Client: Which surface of the target does this binder cover?

Consultant: The site spans a helix, neighbouring strands and a connecting loop on a DUF1659 domain-containing protein from Clostridium. Every structure and outcome here comes from comparing computed models, and none is measured.

Client: The target sequence is: MTESILTRLSLEVEYKAGLDKDGKDVFRKFSISNIKEEASDDSIGKLGNAIGSLLDTQIYRVSKATKHEIITF

The starting minibinder, 75 residues long, is: MKKDLNKIGKLLESSLDPSEIKKQLVMILERFERAIKKFDLSIARLTRKYIRKIKSVDSKDDQMRHWFEFVDEIN

Predicted starting complex, target first:
Amino acid sequence: MTESILTRLSLEVEYKAGLDKDGKDVFRKFSISNIKEEASDDSIGKLGNAIGSLLDTQIYRVSKATKHEIITF
Amino acid sequence: MKKDLNKIGKLLESSLDPSEIKKQLVMILERFERAIKKFDLSIARLTRKYIRKIKSVDSKDDQMRHWFEFVDEIN
Repeated sequence: MTESILTRLSLEVEYKAGLDKDGKDVFRKFSISNIKEEASDDSIGKLGNAIGSLLDTQIYRVSKATKHEIITF
Repeated sequence: MKKDLNKIGKLLESSLDPSEIKKQLVMILERFERAIKKFDLSIARLTRKYIRKIKSVDSKDDQMRHWFEFVDEIN
């Protein structure tokens, strides 16, 4: 029997950080780790958008990242 | 700025494990301090003051109280 157990939930925010020497977009990311399992996608999205707004960033993407442990017994 | 900080505080309080609150509050305020320093040095100093206050306490309630005190002190 195999089970998948959620062990970590993170918010990741990708933002446009400017241009490189060649005029191409530079993207960077910050993350908030160890978000409660029961946090809704709505709350996670609002949090990412609020932080991006606070830091005056041009948000490209807000993501939920998860890590699972796979257990066989 | 003020409304974003208030929203962030409320969402972190409800979304994070109590043991994680201090780390995340400090990380966000350190990023904010760096971002605001070139535009408003007095807000940057105020931010550093509250970073220190939040680091100095171990309970979630005290950490969040300092966060919302910071929000109230910003014009």

Does Leu5Ala, in the binder's first helix, improve affinity?

Consultant: No, predicted affinity drops. Alanine removes most of a hydrophobic side chain, but neither the start nor the mutant docks reliably, so no particular contact explains the loss.

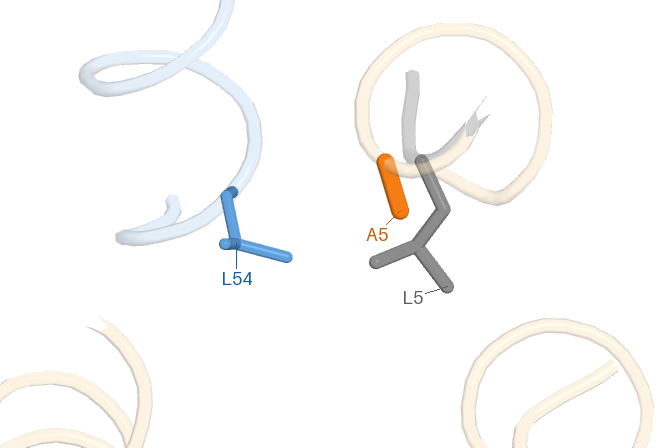
Leu5Ala, with the old side chain gray, the new one orange and target Leu54 blue. These views use one predicted model apiece and draw its polar contacts as dashes; the text goes by what most predictions agree on, which may be fewer bonds.

Client: How does Gln24Leu rank against the working design?

Consultant: Below it in predicted binding. This second-helix position loses an amide that can donate and accept hydrogen bonds, which may matter, though both placements are uncertain.

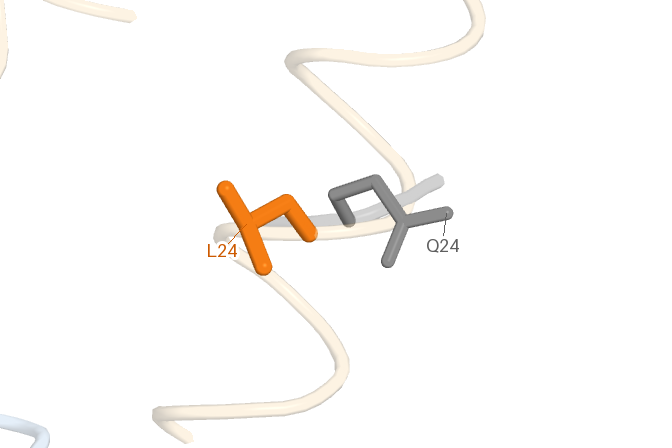
Gln24Leu, with the old binder overlaid on the new pose and no target residue nearby.

Client: What is the verdict on Ile28Leu, also in the second helix?

Consultant: Looser, by prediction. Leucine keeps the size and hydrophobicity but moves the branch point. Shape may therefore count, although there are no dependable contacts to compare.

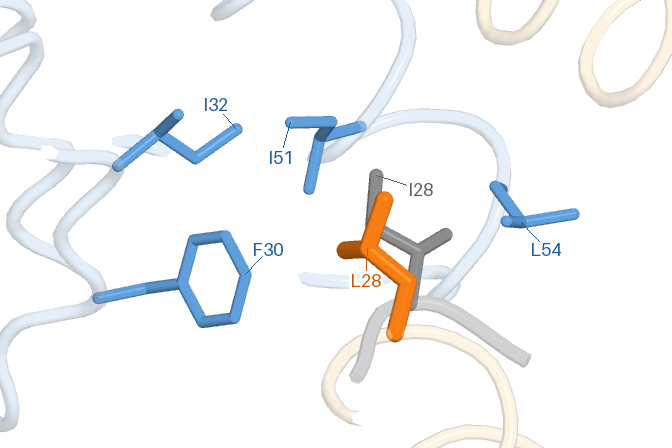
Ile28Leu with target Phe30, Ile32, Ile51 and Leu54.

Client: Suppose Leu11Glu goes into the first helix. What happens to binding?

Consultant: It is expected to weaken. A carboxylate replaces a hydrocarbon group and would be costly to bury, but its surroundings are unresolved.

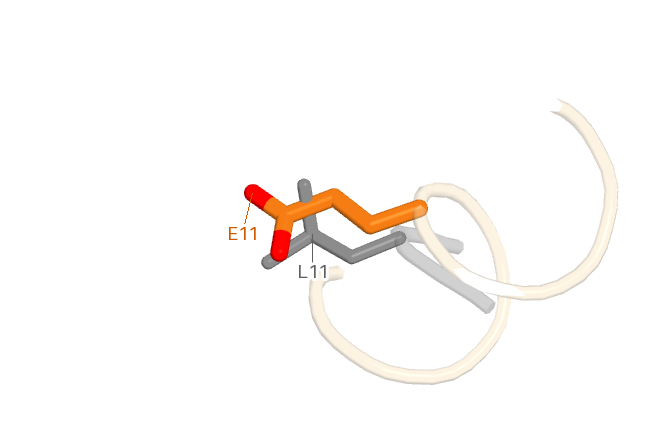
Leu11Glu, with the old binder superposed on the new pose and no target residue in range.

Client: Does Leu11Ala improve affinity?

Consultant: No, computed affinity falls, again without a settled pose. Alanine adds no charge, so losing leucine may be the problem common to both substitutions.

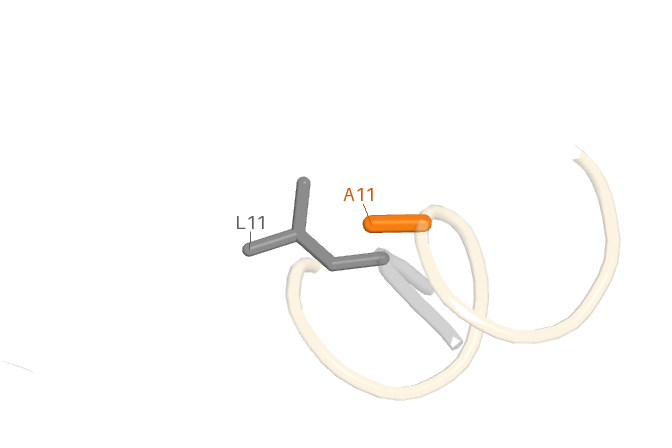
Leu11Ala, with the old binder aligned to the new pose and no target residue nearby.

Client: Where does Asp4Ile rank?

Consultant: Below the working design in the predictions. A branched hydrophobe replaces an acid early in the first helix, and the docking is too uncertain to show why that hurts.

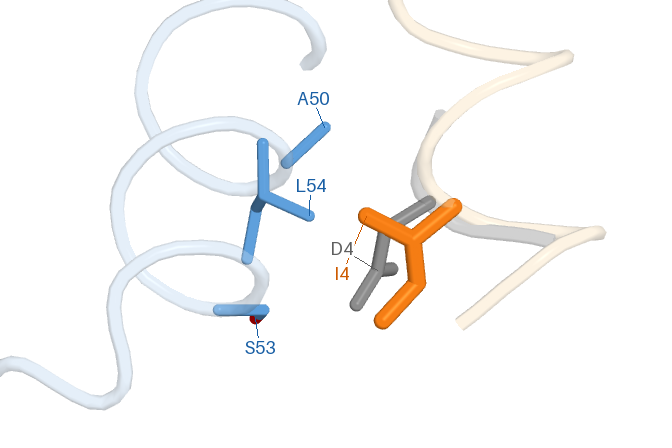
Asp4Ile with target Ala50, Ser53 and Leu54.

Client: Is Leu5Val tighter, looser or the same?

Consultant: Looser, as modelled. Valine, like alanine, is shorter than leucine, suggesting that reach matters here, though no reliable contacts confirm it.

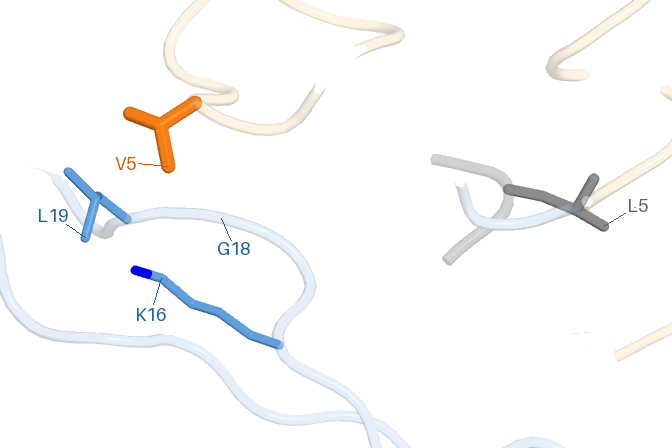
Leu5Val, with the old binder overlaid on the new pose, beside target Lys16, Gly18 and Leu19.

Client: What would Leu11Val do?

Consultant: Binding is predicted to weaken. The placement remains unclear, but hydrophobicity alone seems insufficient: valine is shorter than leucine and less suited to a helix.

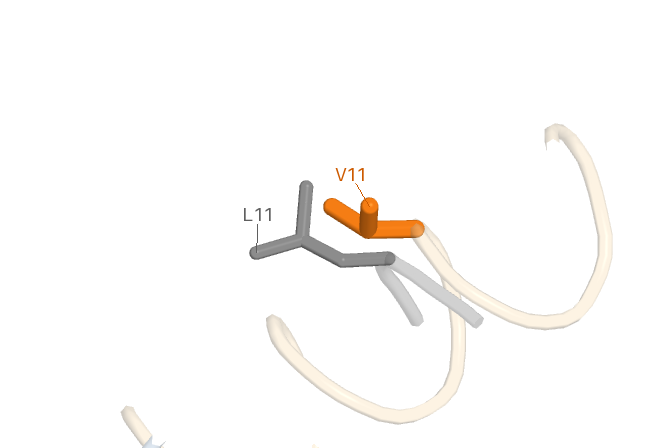
Leu11Val, with the old binder superposed on the new pose and no target residue in range.

Client: Does Leu16Ser, in the loop after the first helix, raise affinity?

Consultant: No, predicted affinity drops. Small, polar serine offers less surface for packing, although neither model establishes a target partner.

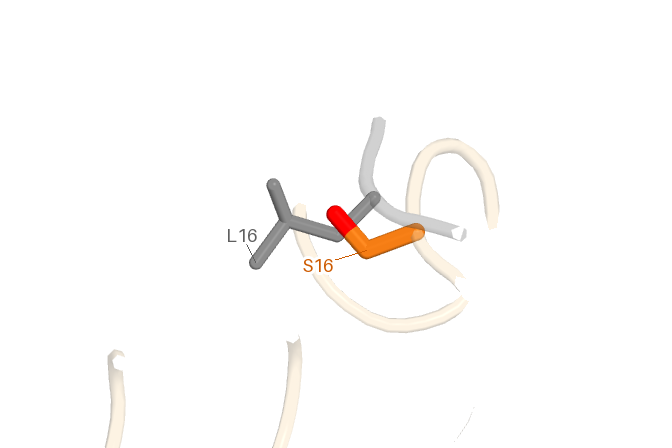
Leu16Ser, with the old binder aligned to the new pose and no target residue nearby.

Client: How does Asp4Ala compare with the working design?

Consultant: It ranks lower in computed binding. A small replacement loses as a bulky one does, which points tentatively to the missing carboxylate.

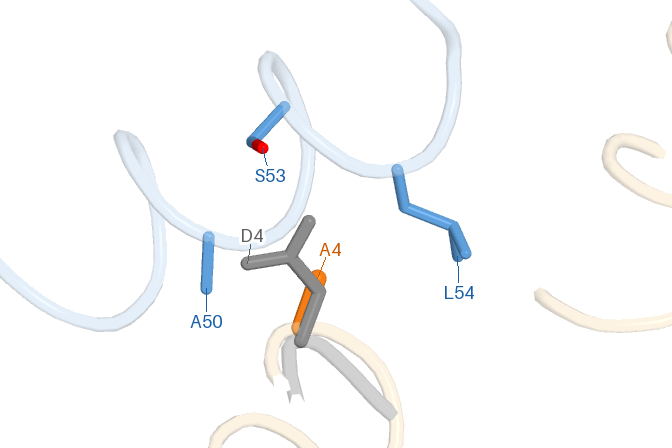
Asp4Ala with target Ala50, Ser53 and Leu54.

Client: And the verdict on Asp4Met?

Consultant: Looser in the prediction, with the docking still unresolved. Flexible methionine cannot stand in for aspartate either, consistent with a need for polarity.

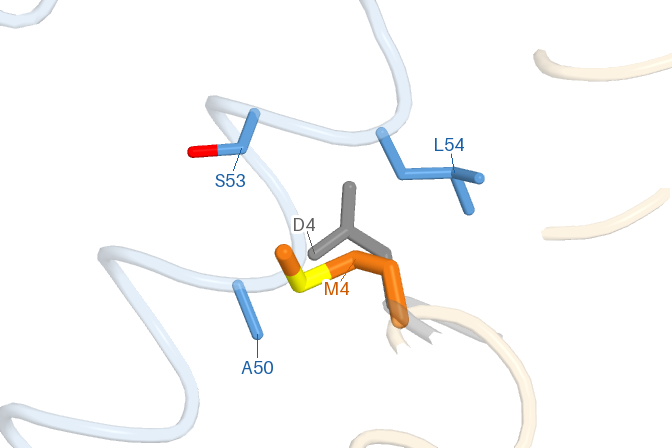
Asp4Met with target Ala50, Ser53 and Leu54.

Client: Suppose the second helix carries Glu20Tyr?

Consultant: Modelled binding weakens. An aromatic ring replaces a flexible acid, with no trustworthy contacts to explain the result. The start remains the working design.

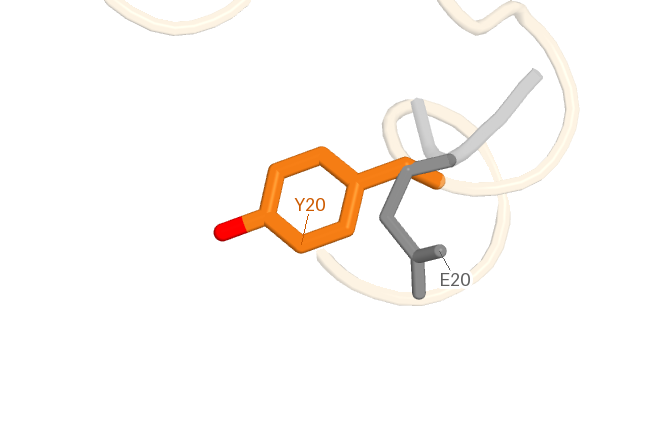
Glu20Tyr, with the old binder overlaid on the new pose and no target residue in range.

Client: Does Met27His, further along that helix, improve affinity?

Consultant: Yes, predicted affinity improves greatly. With methionine the binder has no dependable placement, whereas histidine rests against target Phe30 and hydrogen-bonds to the backbone of target Ser31. Its ring offers both a flat face and polar nitrogens, plausibly fixing the helix against this strand. This mutant becomes the working design.

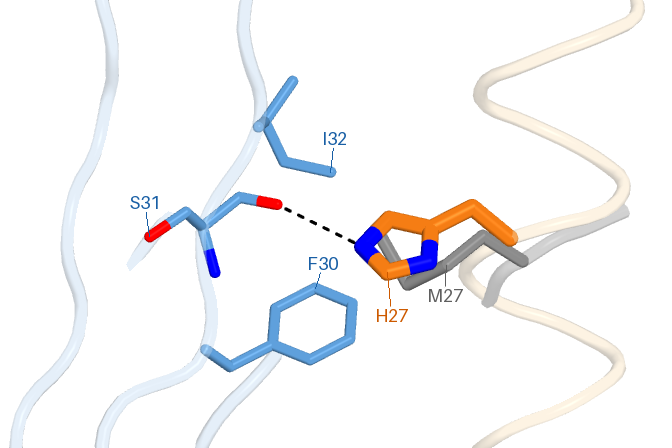
Met27His with target Phe30, Ser31 and Ile32.

Client: How does Ser14Glu, late in the first helix, rank against that?

Consultant: Above it in predicted binding. Serine only grazes target Lys36, while glutamate hydrogen-bonds to Ser43 on the target helix, probably thanks to its longer reach. The substitution is kept.

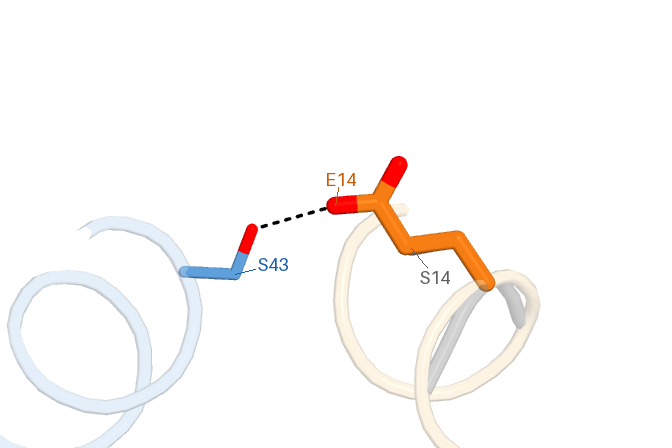
Ser14Glu with target Ser43.

Client: Is Ala35Tyr, in the second helix, tighter, looser or the same?

Consultant: About the same, as computed. Alanine makes no consistent contact, and tyrosine lies against target Leu55 and Asp56. The added packing brings no evident gain, so alanine stays.

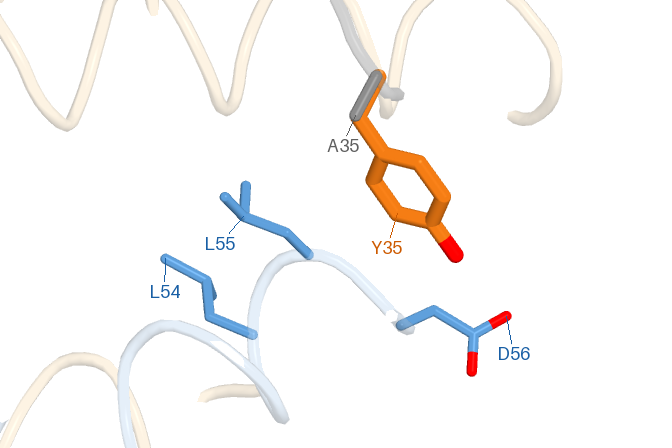
Ala35Tyr with target Leu54, Leu55 and Asp56.

Client: What would happen with Phe32Tyr, a turn earlier?

Consultant: Little change in binding is expected. Either ring sits against target Leu54, and the hydroxyl apparently adds nothing useful. The working design keeps phenylalanine.

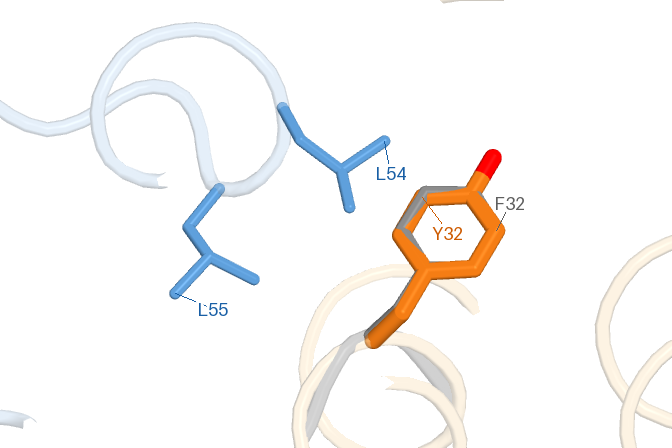
Phe32Tyr with target Leu54 and Leu55.

Client: Does Ser15Leu, at the end of the first helix, improve affinity?

Consultant: Yes, modelled affinity improves. Leucine preserves serine's backbone-to-backbone hydrogen bond with target Lys36 and adds packing against target Ala39, Ser43 and Leu47. It likely fills space that serine leaves open, and it is carried forward.

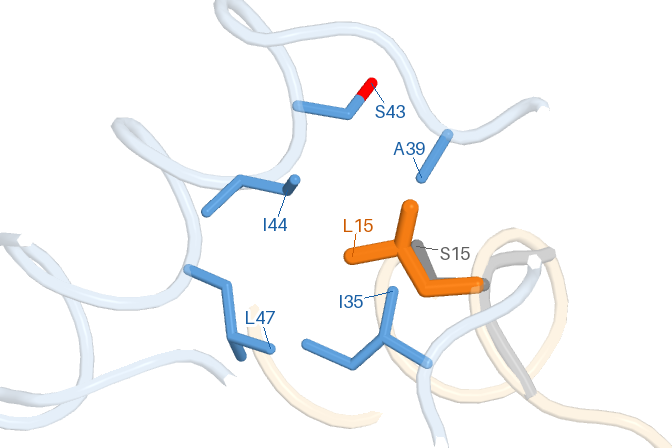
Ser15Leu with target Ile35, Ala39, Ser43, Ile44 and Leu47.

Client: Which design is best overall?

Consultant: Ser14Glu + Ser15Leu + Met27His, which ranks far above the start and has a confidently predicted interface. Its sequence is: MKKDLNKIGKLLEELLDPSEIKKQLVHILERFERAIKKFDLSIARLTRKYIRKIKSVDSKDDQMRHWFEFVDEIN

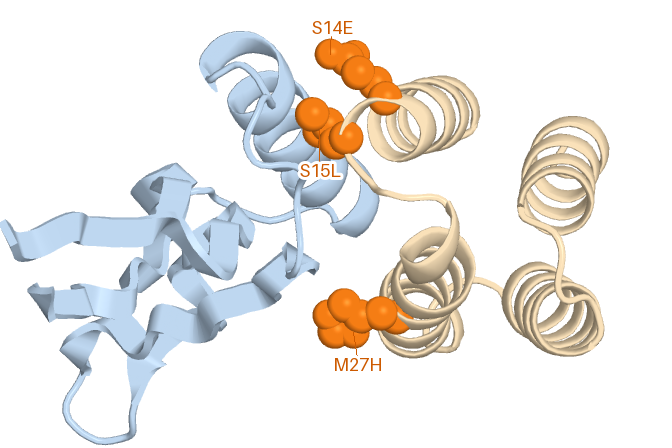
The final complex, with the target pale blue, the binder pale orange and the substituted side chains as orange spheres.

Client: What does this target want from a binder?

Consultant: The predictions favor a hydrophobic face against the target helix. In the final model, binder Leu5, Ile8, Leu11, Leu12 and Leu15 together cover target Leu47, Ala50, Ile51 and Leu54. Binder Phe32 adds an aromatic ring against target Leu54 and Leu55, binder Ile28 meets target Phe30 and Ile32, and binder Leu16 meets target Ile35.

Around that face, they favor hydrogen-bonding side chains, notably binder His27 at the backbone of target Ser31. Binder Asp4, Glu14, Glu20, Gln24 and Arg31 bond to target Ser53, Ser43, Asn34, Ser33 and Tyr15, respectively.

They argue against shrinking the binder's leucines at 5, 11 and 16, charging position 11, changing the branching at 28, or putting hydrophobic or aromatic groups in place of Asp4, Glu20 and Gln24. Those cautions come from uncertain poses, though they fit the final contacts. Extra bulk at binder position 35 or a hydroxyl at 32 brings no predicted benefit, whereas glutamate at 14, leucine at 15 and especially histidine at 27 do.